A glutamate on one helix of the target sits among lysine, tyrosine, threonine and tryptophan side chains of the starting nanobody (VHH), taking a salt bridge or hydrogen bond from each. The target is a kinesin light chain from leotiomyceta, possibly a single domain of it. All structures and binding effects here come from computation, not measurement.

Target sequence: METRKKKLGVDHPDTLLSMNNLACTWEEQGKVAEALCLQTECVRRCQHVFKPDHPHFRTILATLEKWEAEHPDVNIALRLENVSLKPGGV

Starting nanobody: DVQLVESGGGLVQAGGSLGLSCAASGTSSSVIKMGWYRQAPGKQREMVATSWNEDLILYADSAKGRFTISRDNAKNTVYLQMNSLKPEDTAVYYCNYLRVGPGNLVLRYWGQGTQVTVSS

Co-folded model of the target and the binder:
């Protein structure tokens, strides 16, 4: 049932929305570099999943662009592996 | 490493037009996004237009219908055509690149900015 979705899981709409939610949580916590990095990867993957005019995709894009404008001095030279997506005790 | 050079700014009368360009030197082929942002004195920087690919372009509400972003990937250059300029468009305009470097490193670059001044 979920086997094909699991094999494509990193690009599934639910996974991408969860990445956006996590990035928003990190931004609220002041982890701006991590939020920018995760949201950038989220947008990159959304391009393969959503049409450009999809409301959720446009919201995810707008959030990233807002953060880019608000934080021009933040260093975002982070590796995506170092922006851990570890499933902690969720 | 990447260096961004903006050009095309200047003084223009309200209702006029300007074309901005931003060329990247030392760039790899891994560019994710090119875009334009602006910052007026005493205000927060704001997005004007960004291009992730030819079908994925974002404009600020203030730019829609007046500004057009385009890119020349062979030259690693992004353009902003600004028409019907208003005094409210007066700002320093910055170009922005995002790319993926070695080891999935997300890298962001800002240009030094080019002044656009729109007089009544």
């Amino acid at each position: 049932m979920e086997t094909r979705k699991k094999k494509l899981g990193v690009d599934h709409p639910d996974t991408l929305l969860s990445m956006n939610n996590l990035a928003c949580t990190w931004e609220e916590q002041g982890k701006v570099a991590e939020a920018l990095c995760l949201q950038t990867e989220c947008v990159r993957r959304c391009q393969h999943v959503f049409k450009p005019d999809h409301p959720h995709f446009r919201t995810i894009l707008a959030t990233l662009e807002k953060w880019e404008a608000e934080h021009p001095d933040v260093n975002i030279a982070l590796r995506l592996e170092n922006v851990s997506l570890k499933p902690g005790g969720v | 490493d990447v260096q961004l050079v903006e050009s095309g700014g200047g003084l223009v009368q309200a209702g006029g037009s300007l074309g901005l360009s931003c060329a990247a030197s030392g760039t790899s082929s891994s560019v994710i996004k090119m875009g334009w942002y602006r910052q007026a004195p005493g205000k927060q920087r704001e997005m004007v237009a960004t291009s992730w690919n030819e079908d994925l372009i974002l404009y600020a509400d203030s730019a829609k219908g007046r500004f057009t972003i385009s890119r020349d990937n062979a030259k690693n250059t992004v353009y902003l055509q600004m028409n019907s300029l208003k005094p409210e468009d007066t700002a320093v305009y910055y170009c922005n690149y995002l790319r993926v470097g070695p080891g999935n490193l997300v890298l962001r670059y800002w240009g030094q900015g080019t002044q656009v001044t729109v007089s009544s």

Numbering is sequential along each chain, not by an antibody scheme, and every edit is on the binder. The glutamate is target E65. Beside it, binder CDR2 covers target V43, Q47, F57, L61 and L64, while CDR3 runs along target residues 76 to 80. The starting nanobody is the first working design.

## Step 1: Three CDR3 positions

L98D/L105I/V106I is predicted to be severely damaging. In the working design, binder L98 grazes target T40, E68 and I76, while binder L105 and V106 lie along target residues 77 to 80. The variant cannot be placed reliably, so its contacts are unknown. An aspartate near target E68 may be repelled, but that edit is not isolated.

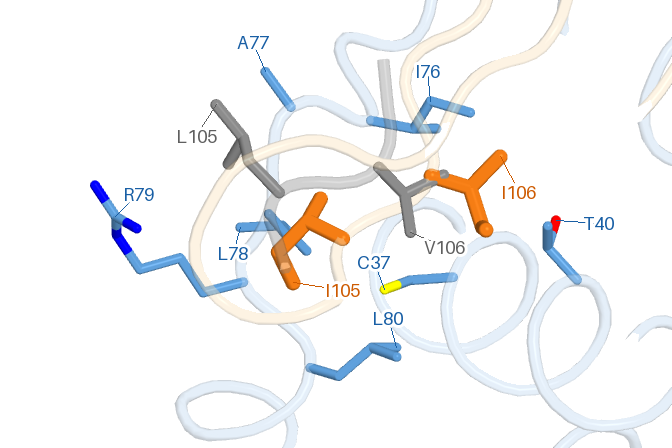
V106I and L105I laid onto the earlier design's pose near target C37, T40 and I76 to L80, with old side chains gray, new ones orange and target residues blue. Throughout, dashed lines are the polar contacts of just the one model drawn; the description keeps to bonds found in a majority of the models.

## Step 2: Positions 50, 56 and 96

T50A/L56K/N96S is also predicted to be severely damaging. Alanine lacks the hydroxyl that binder T50 offers target E65, and binder S96 loses a faint contact with target E68. Binder K56 keeps target P52, F57 and L61 but leaves Q47, which also loses its hydrogen bond from binder N53. These polar losses may share the blame.

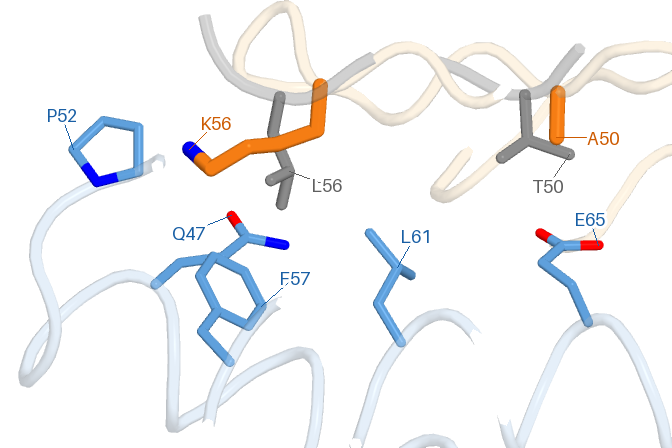
L56K and T50A beside target Q47, P52, F57, L61 and E65.

## Step 3: Asparagine at 58

L58N is predicted to be advantageous and enters the working design. Like the leucine, the asparagine rests against target L61, and its amide adds a hydrogen bond to target E65, although binder K33 and Y37 lose their bonds to that glutamate. A small polar group seems to suit this border between hydrophobic and charged surface.

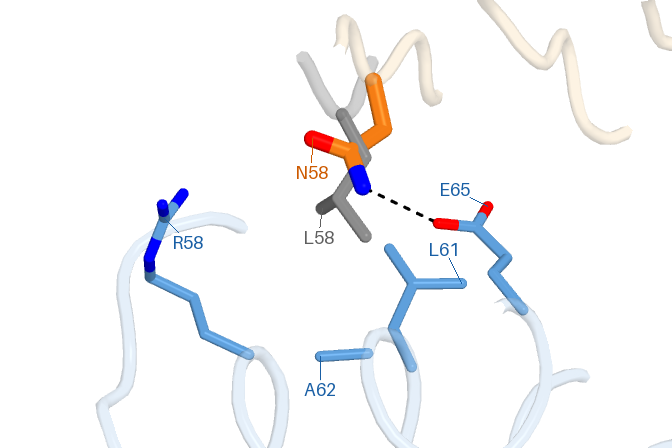
L58N among target R58, L61, A62 and E65.

## Step 4: Positions 56, 100 and 107

The prediction for L56E/V100I/L107I is damaging, and the edits are dropped. Binder E56 gives up target Q47 and L61, keeping F57 and reaching P52. Binder I100 settles against target R44, and binder I107 brushes target I76. A carboxylate on a largely hydrophobic patch could cost more than these gains return.

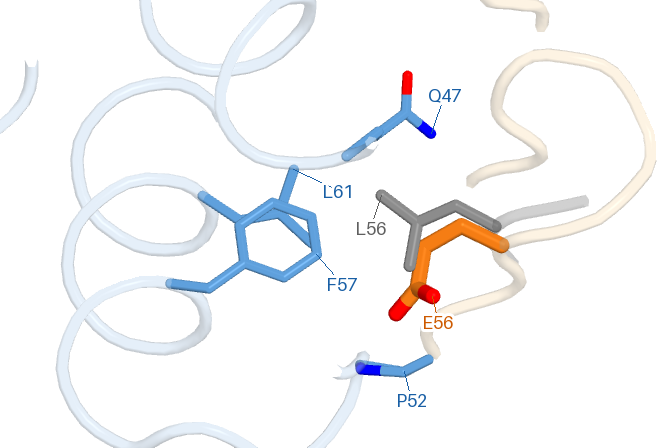
L56E facing target Q47, P52, F57 and L61.

## Step 5: Isoleucine at 105

L105I alone is predicted to be tolerated, with no real change, and is not kept. The leucine touches only target L78 in the working design, whereas the isoleucine spans target A77, L78 and R79. Wider contact brings no evident benefit here.

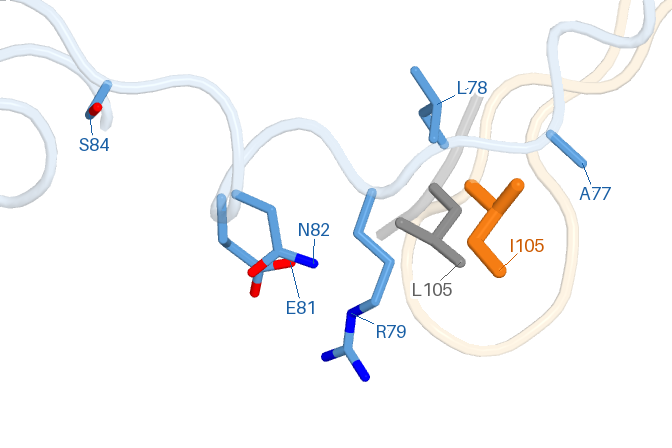
L105I alongside target A77, L78 and R79.

## Step 6: Positions 58, 104 and 107

Together, N58Y/N104S/L107F are predicted to be damaging. Binder Y58 trades the hydrogen bond to target E65 for one to the backbone of target P52, and lies against target R58 and L61. Binder L56 loses target L61, so the ring may crowd its neighbour. Binder S104 stays peripheral, and binder F107 gains target A77 without rescuing the set.

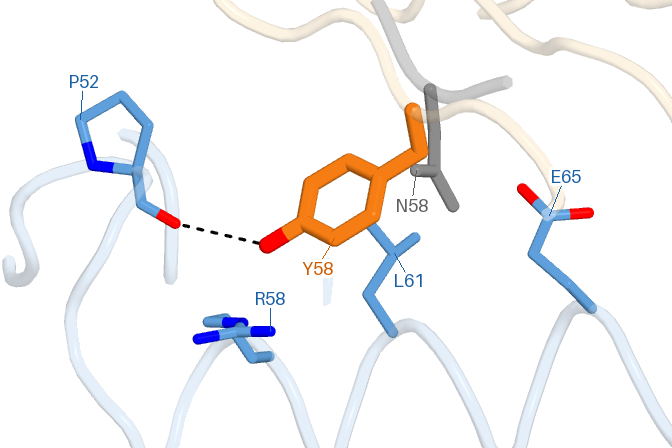
N58Y with target P52, R58, L61 and E65.

## Step 7: Positions 56, 58 and 100

L56R/N58R/V100I is predicted to be tolerated but neutral, so the working design stands. Binder R56 leaves target L61, retains Q47 and F57, and hydrogen bonds to the target backbone at Q47 and F50. Binder R58 forms a salt bridge with target E65, while binder I100 makes only glancing contacts. The new polar bonds may just repay the cost of confining two long, charged side chains.

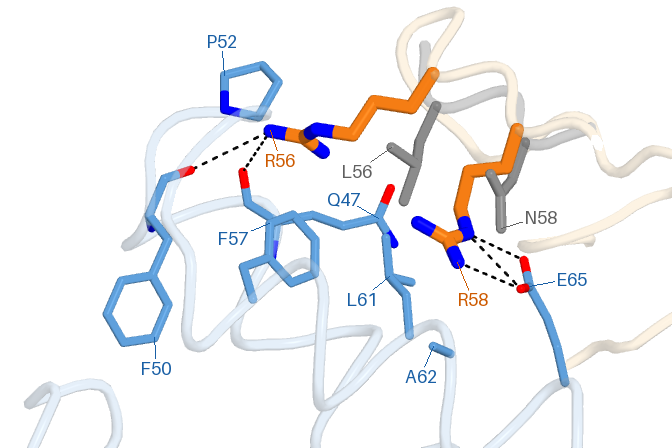
L56R and N58R near target Q47, F50, F57, L61 and E65.

## Step 8: Arginine at 103

G103R is predicted to be tolerated, making little difference, and is left out. The glycine only skims target E81, whereas the arginine lies against target R79. Added packing and repulsion between like charges may roughly cancel.

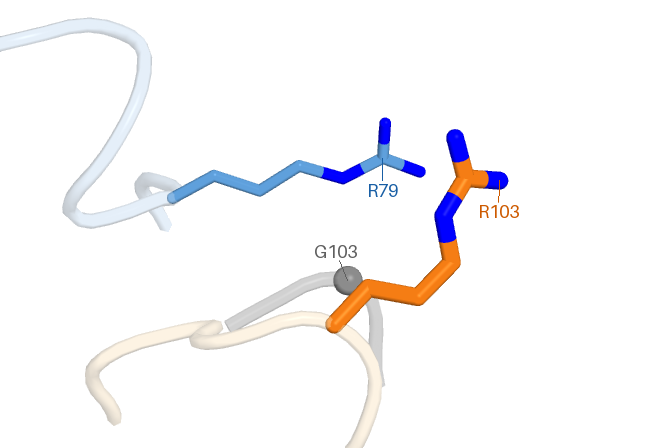
G103R next to target R79.

## Step 9: Positions 55, 105 and 106

D55G/L105I/V106L is predicted to be advantageous, and all three edits carry forward. Binder L106 keeps the valine's contacts with target C37 and T40, adds I76 and L80, and pairs its backbone with target L78. Binder I105 again spans target A77 to R79, and binder G55 replaces an aspartate with no steady partner. Target E65 regains its bonds to binder K33 and Y37 but loses those to binder W52 and N58. Since L105I alone is neutral, the gain probably involves the other edits.

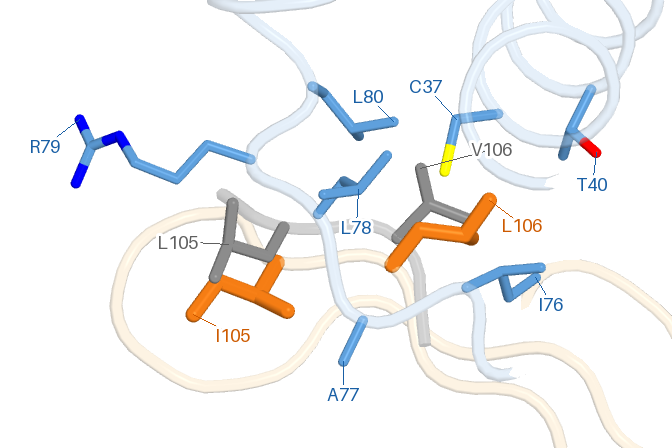
V106L and L105I against target C37, T40 and I76 to L80.

## Step 10: Positions 55, 100 and 105

A damaging effect is predicted for G55K/V100M/I105T. Binder K55 finds no lasting partner, binder M100 meets target L80 just as the valine does, and binder T105 loses target R79. Binder K33 and Y37 also release target E65, but the same loss accompanies the gain in step 3, so the contacts give no clear cause.

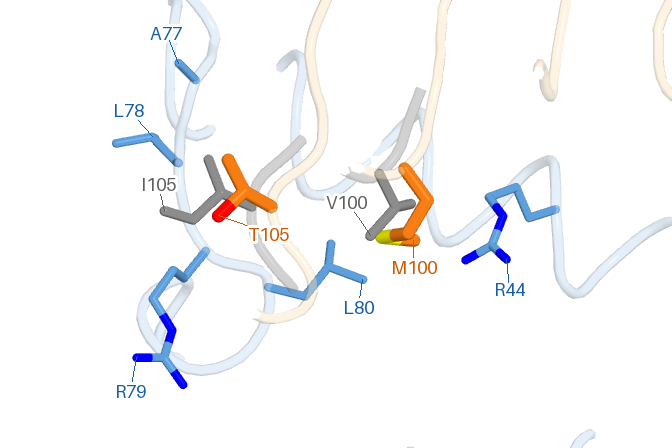
I105T and V100M with target R44 and A77 to L80.

## Step 11: Positions 58, 103 and 106

N58G/G103D/L106D is predicted to be damaging. Binder G58 has no side chain to cover target L61, and binder D106 abandons target C37, T40, I76 and L80 for A77. Binder T50 loses target E65 as well. New salt bridges, from binder D103 to target R79 and binder E54 to target R44, apparently cannot compensate.

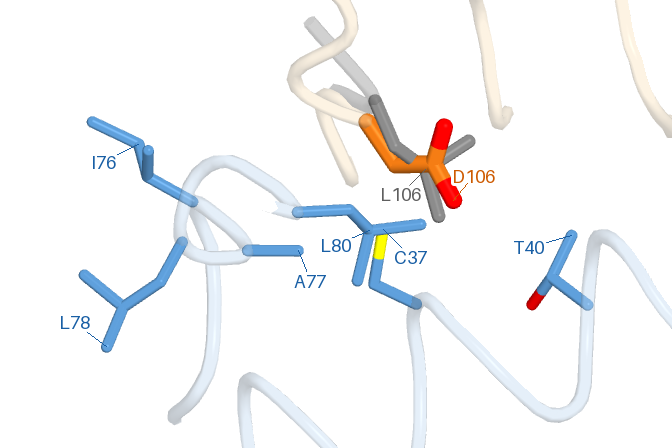
L106D near target C37, T40, I76, A77 and L80.

## Step 12: Positions 98, 106 and 107

L98V/L106S/L107S is predicted to be advantageous and becomes the working design. All three positions lose contact: binder V98 only grazes target T40, binder S106 keeps just light touches on target L36, C37 and T40, and binder S107 leaves target A77. Meanwhile binder W52 gains target T40 and R44, and binder E54 reaches target H48. Smaller CDR3 side chains may let CDR2 seat better on the helices, though the local contacts do not explain the gain.

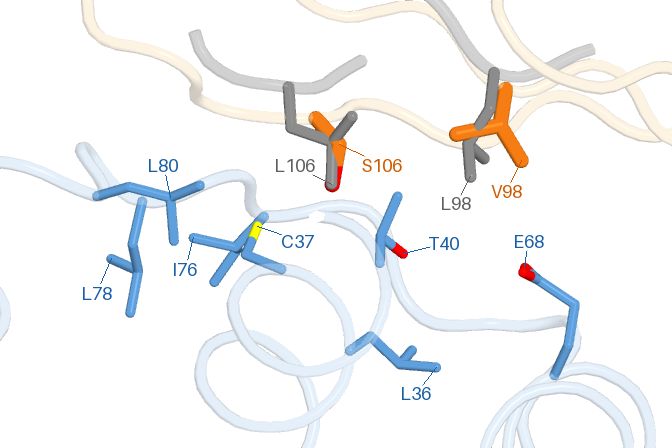
L106S and L98V near target L36, C37, T40 and E68.

## Step 13: Lysine at 105

I105K is predicted to be tolerated, without gain, and the isoleucine stays. The lysine gives up target R79 and only brushes target C37, while binder R108 gains a backbone hydrogen bond to target N75. As in step 5, packing at this position appears to matter little.

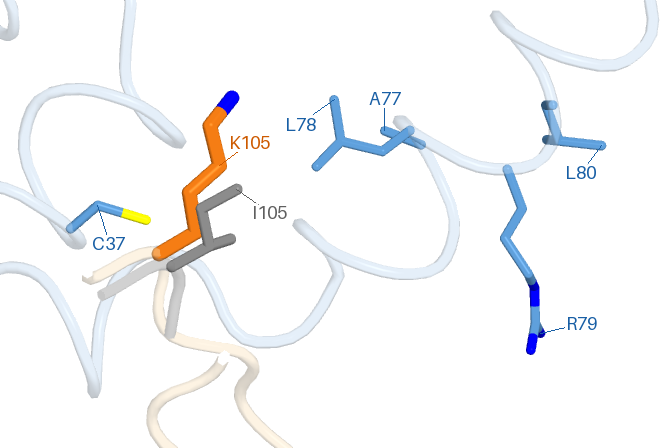
I105K with target C37 and A77 to L80.

## Step 14: Valine at 56

For L56V the prediction is a tolerated, essentially neutral edit, which is not adopted. The shorter side chain holds target Q47 and F57 but no longer reaches L61. New hydrogen bonds from binder N53 and the binder E54 backbone to target Q47 may make up the difference.

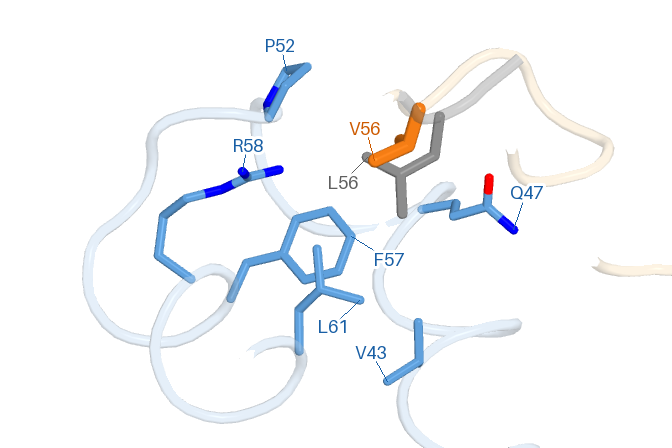
L56V beside target Q47, F57 and L61.

## Step 15: Three CDR2 positions

E54H/L56M/N58W is predicted to be damaging. Binder H54 still touches target H48 but loses the hydrogen bond to it. Binder W58 spreads over target P52, F57, R58 and L61, giving up the asparagine's hydrogen bond to target R58, and binder M56 loses target L61. As in step 6, a large ring at 58 may displace its neighbour.

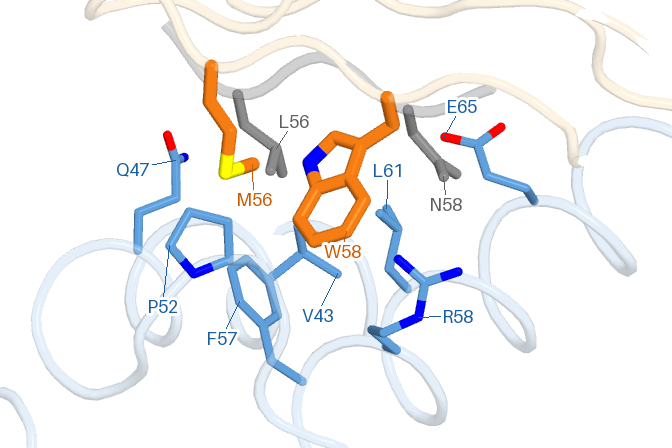
L56M and N58W against target Q47, P52, F57, R58 and L61.

## Step 16: Positions 54, 56 and 106

E54R/L56K/S106P is predicted to be strongly damaging. Binder R54 keeps target H48 and adds Q47, binder K56 bonds to the backbone of target P52, and binder P106 presses on target C37, T40 and I76. Against that, binder K33 and Y37 lose their bonds to target E65, and binder W52 leaves target T40. Extra positive charge near target R44 and R58, or a loop stiffened by proline, could contribute, but the contacts alone do not explain so large a drop.

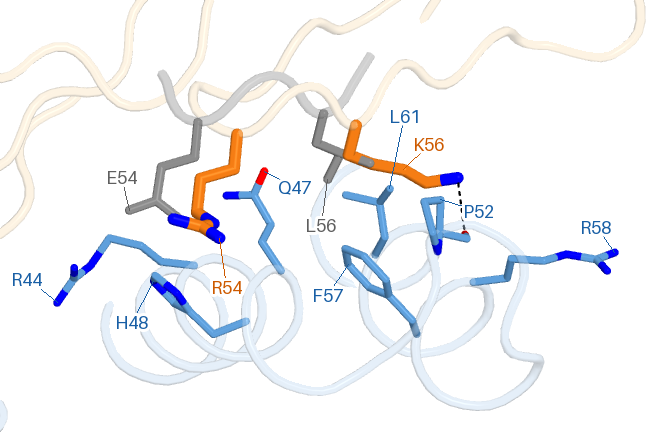
L56K and E54R near target R44, Q47, H48, P52 and R58.

## Step 17: Positions 55, 58 and 106

In combination, G55E/N58L/S106L are predicted to be damaging. Binder L106 recovers its hold on target C37, T40, L78 and L80, but binder W52 leaves target R44 and binder E54 leaves target H48, partly reversing step 12. Binder L58 cannot hydrogen bond to target R58 and slips off L61, and binder E55 has no steady contact. Undoing step 3 plausibly accounts for some of the loss.

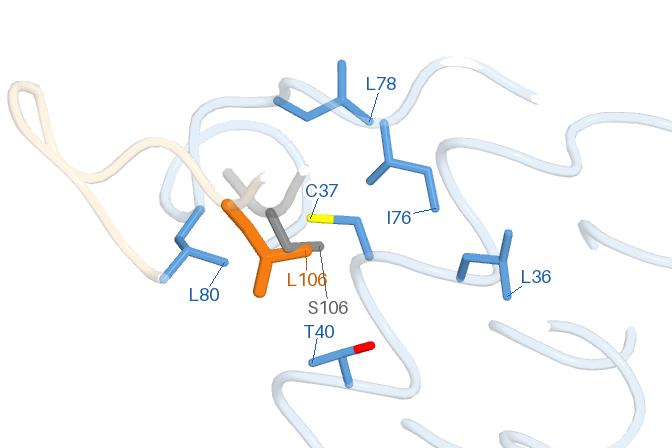
S106L among target C37, T40, L78 and L80.

## The final design

The best design is the one from step 12, predicted to be far better than the start and modelled with a confident interface. Relative to the start it carries D55G/L58N/L98V/L105I/V106S/L107S.

Final nanobody: DVQLVESGGGLVQAGGSLGLSCAASGTSSSVIKMGWYRQAPGKQREMVATSWNEGLINYADSAKGRFTISRDNAKNTVYLQMNSLKPEDTAVYYCNYVRVGPGNISSRYWGQGTQVTVSS

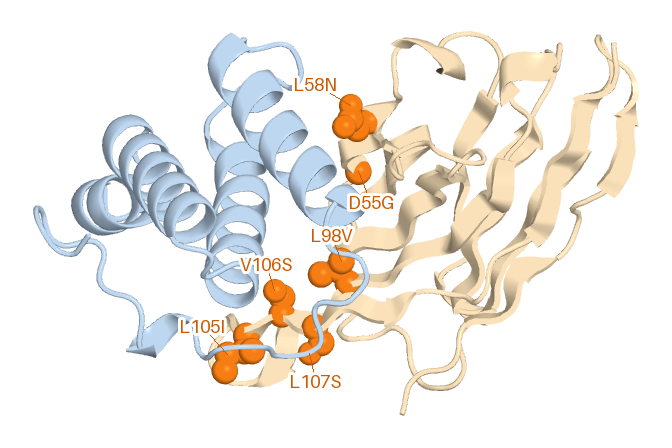
The whole final complex, with the target pale blue, the binder pale orange and side chains that differ from the start as orange spheres.

## What this target wants

The predictions favor a binder centred on the target's helices. Binder K33, Y37 and R108 supply positive charge and hydrogen bonds to target E65 and E68. Binder W52 lays an aromatic ring over target T40, V43, R44, L61 and L64, and binder W110 holds target P72. These positions are never edited, so their importance is inferred from contacts.

In CDR2, the predictions favor asparagine at binder 58, the only gain traced to a single edit. Leucine or valine suits 56, and glutamate at 54 pairs with target H48. Arginines at 56 and 58 are tolerated together. Aromatics or glycine at 58, and lysine or glutamate at 56, appear only in damaging combinations and are best avoided, though none is tested alone.

In CDR3, the favored combination is valine at binder 98 with serines at 106 and 107, while 105 accepts leucine, isoleucine or lysine. Aspartate at 98 or 106 and proline at 106 occur only in sets predicted to be damaging. More contact with target residues 76 to 80 does not reliably improve predicted binding, particularly when CDR2 loses its hold on the helices in exchange.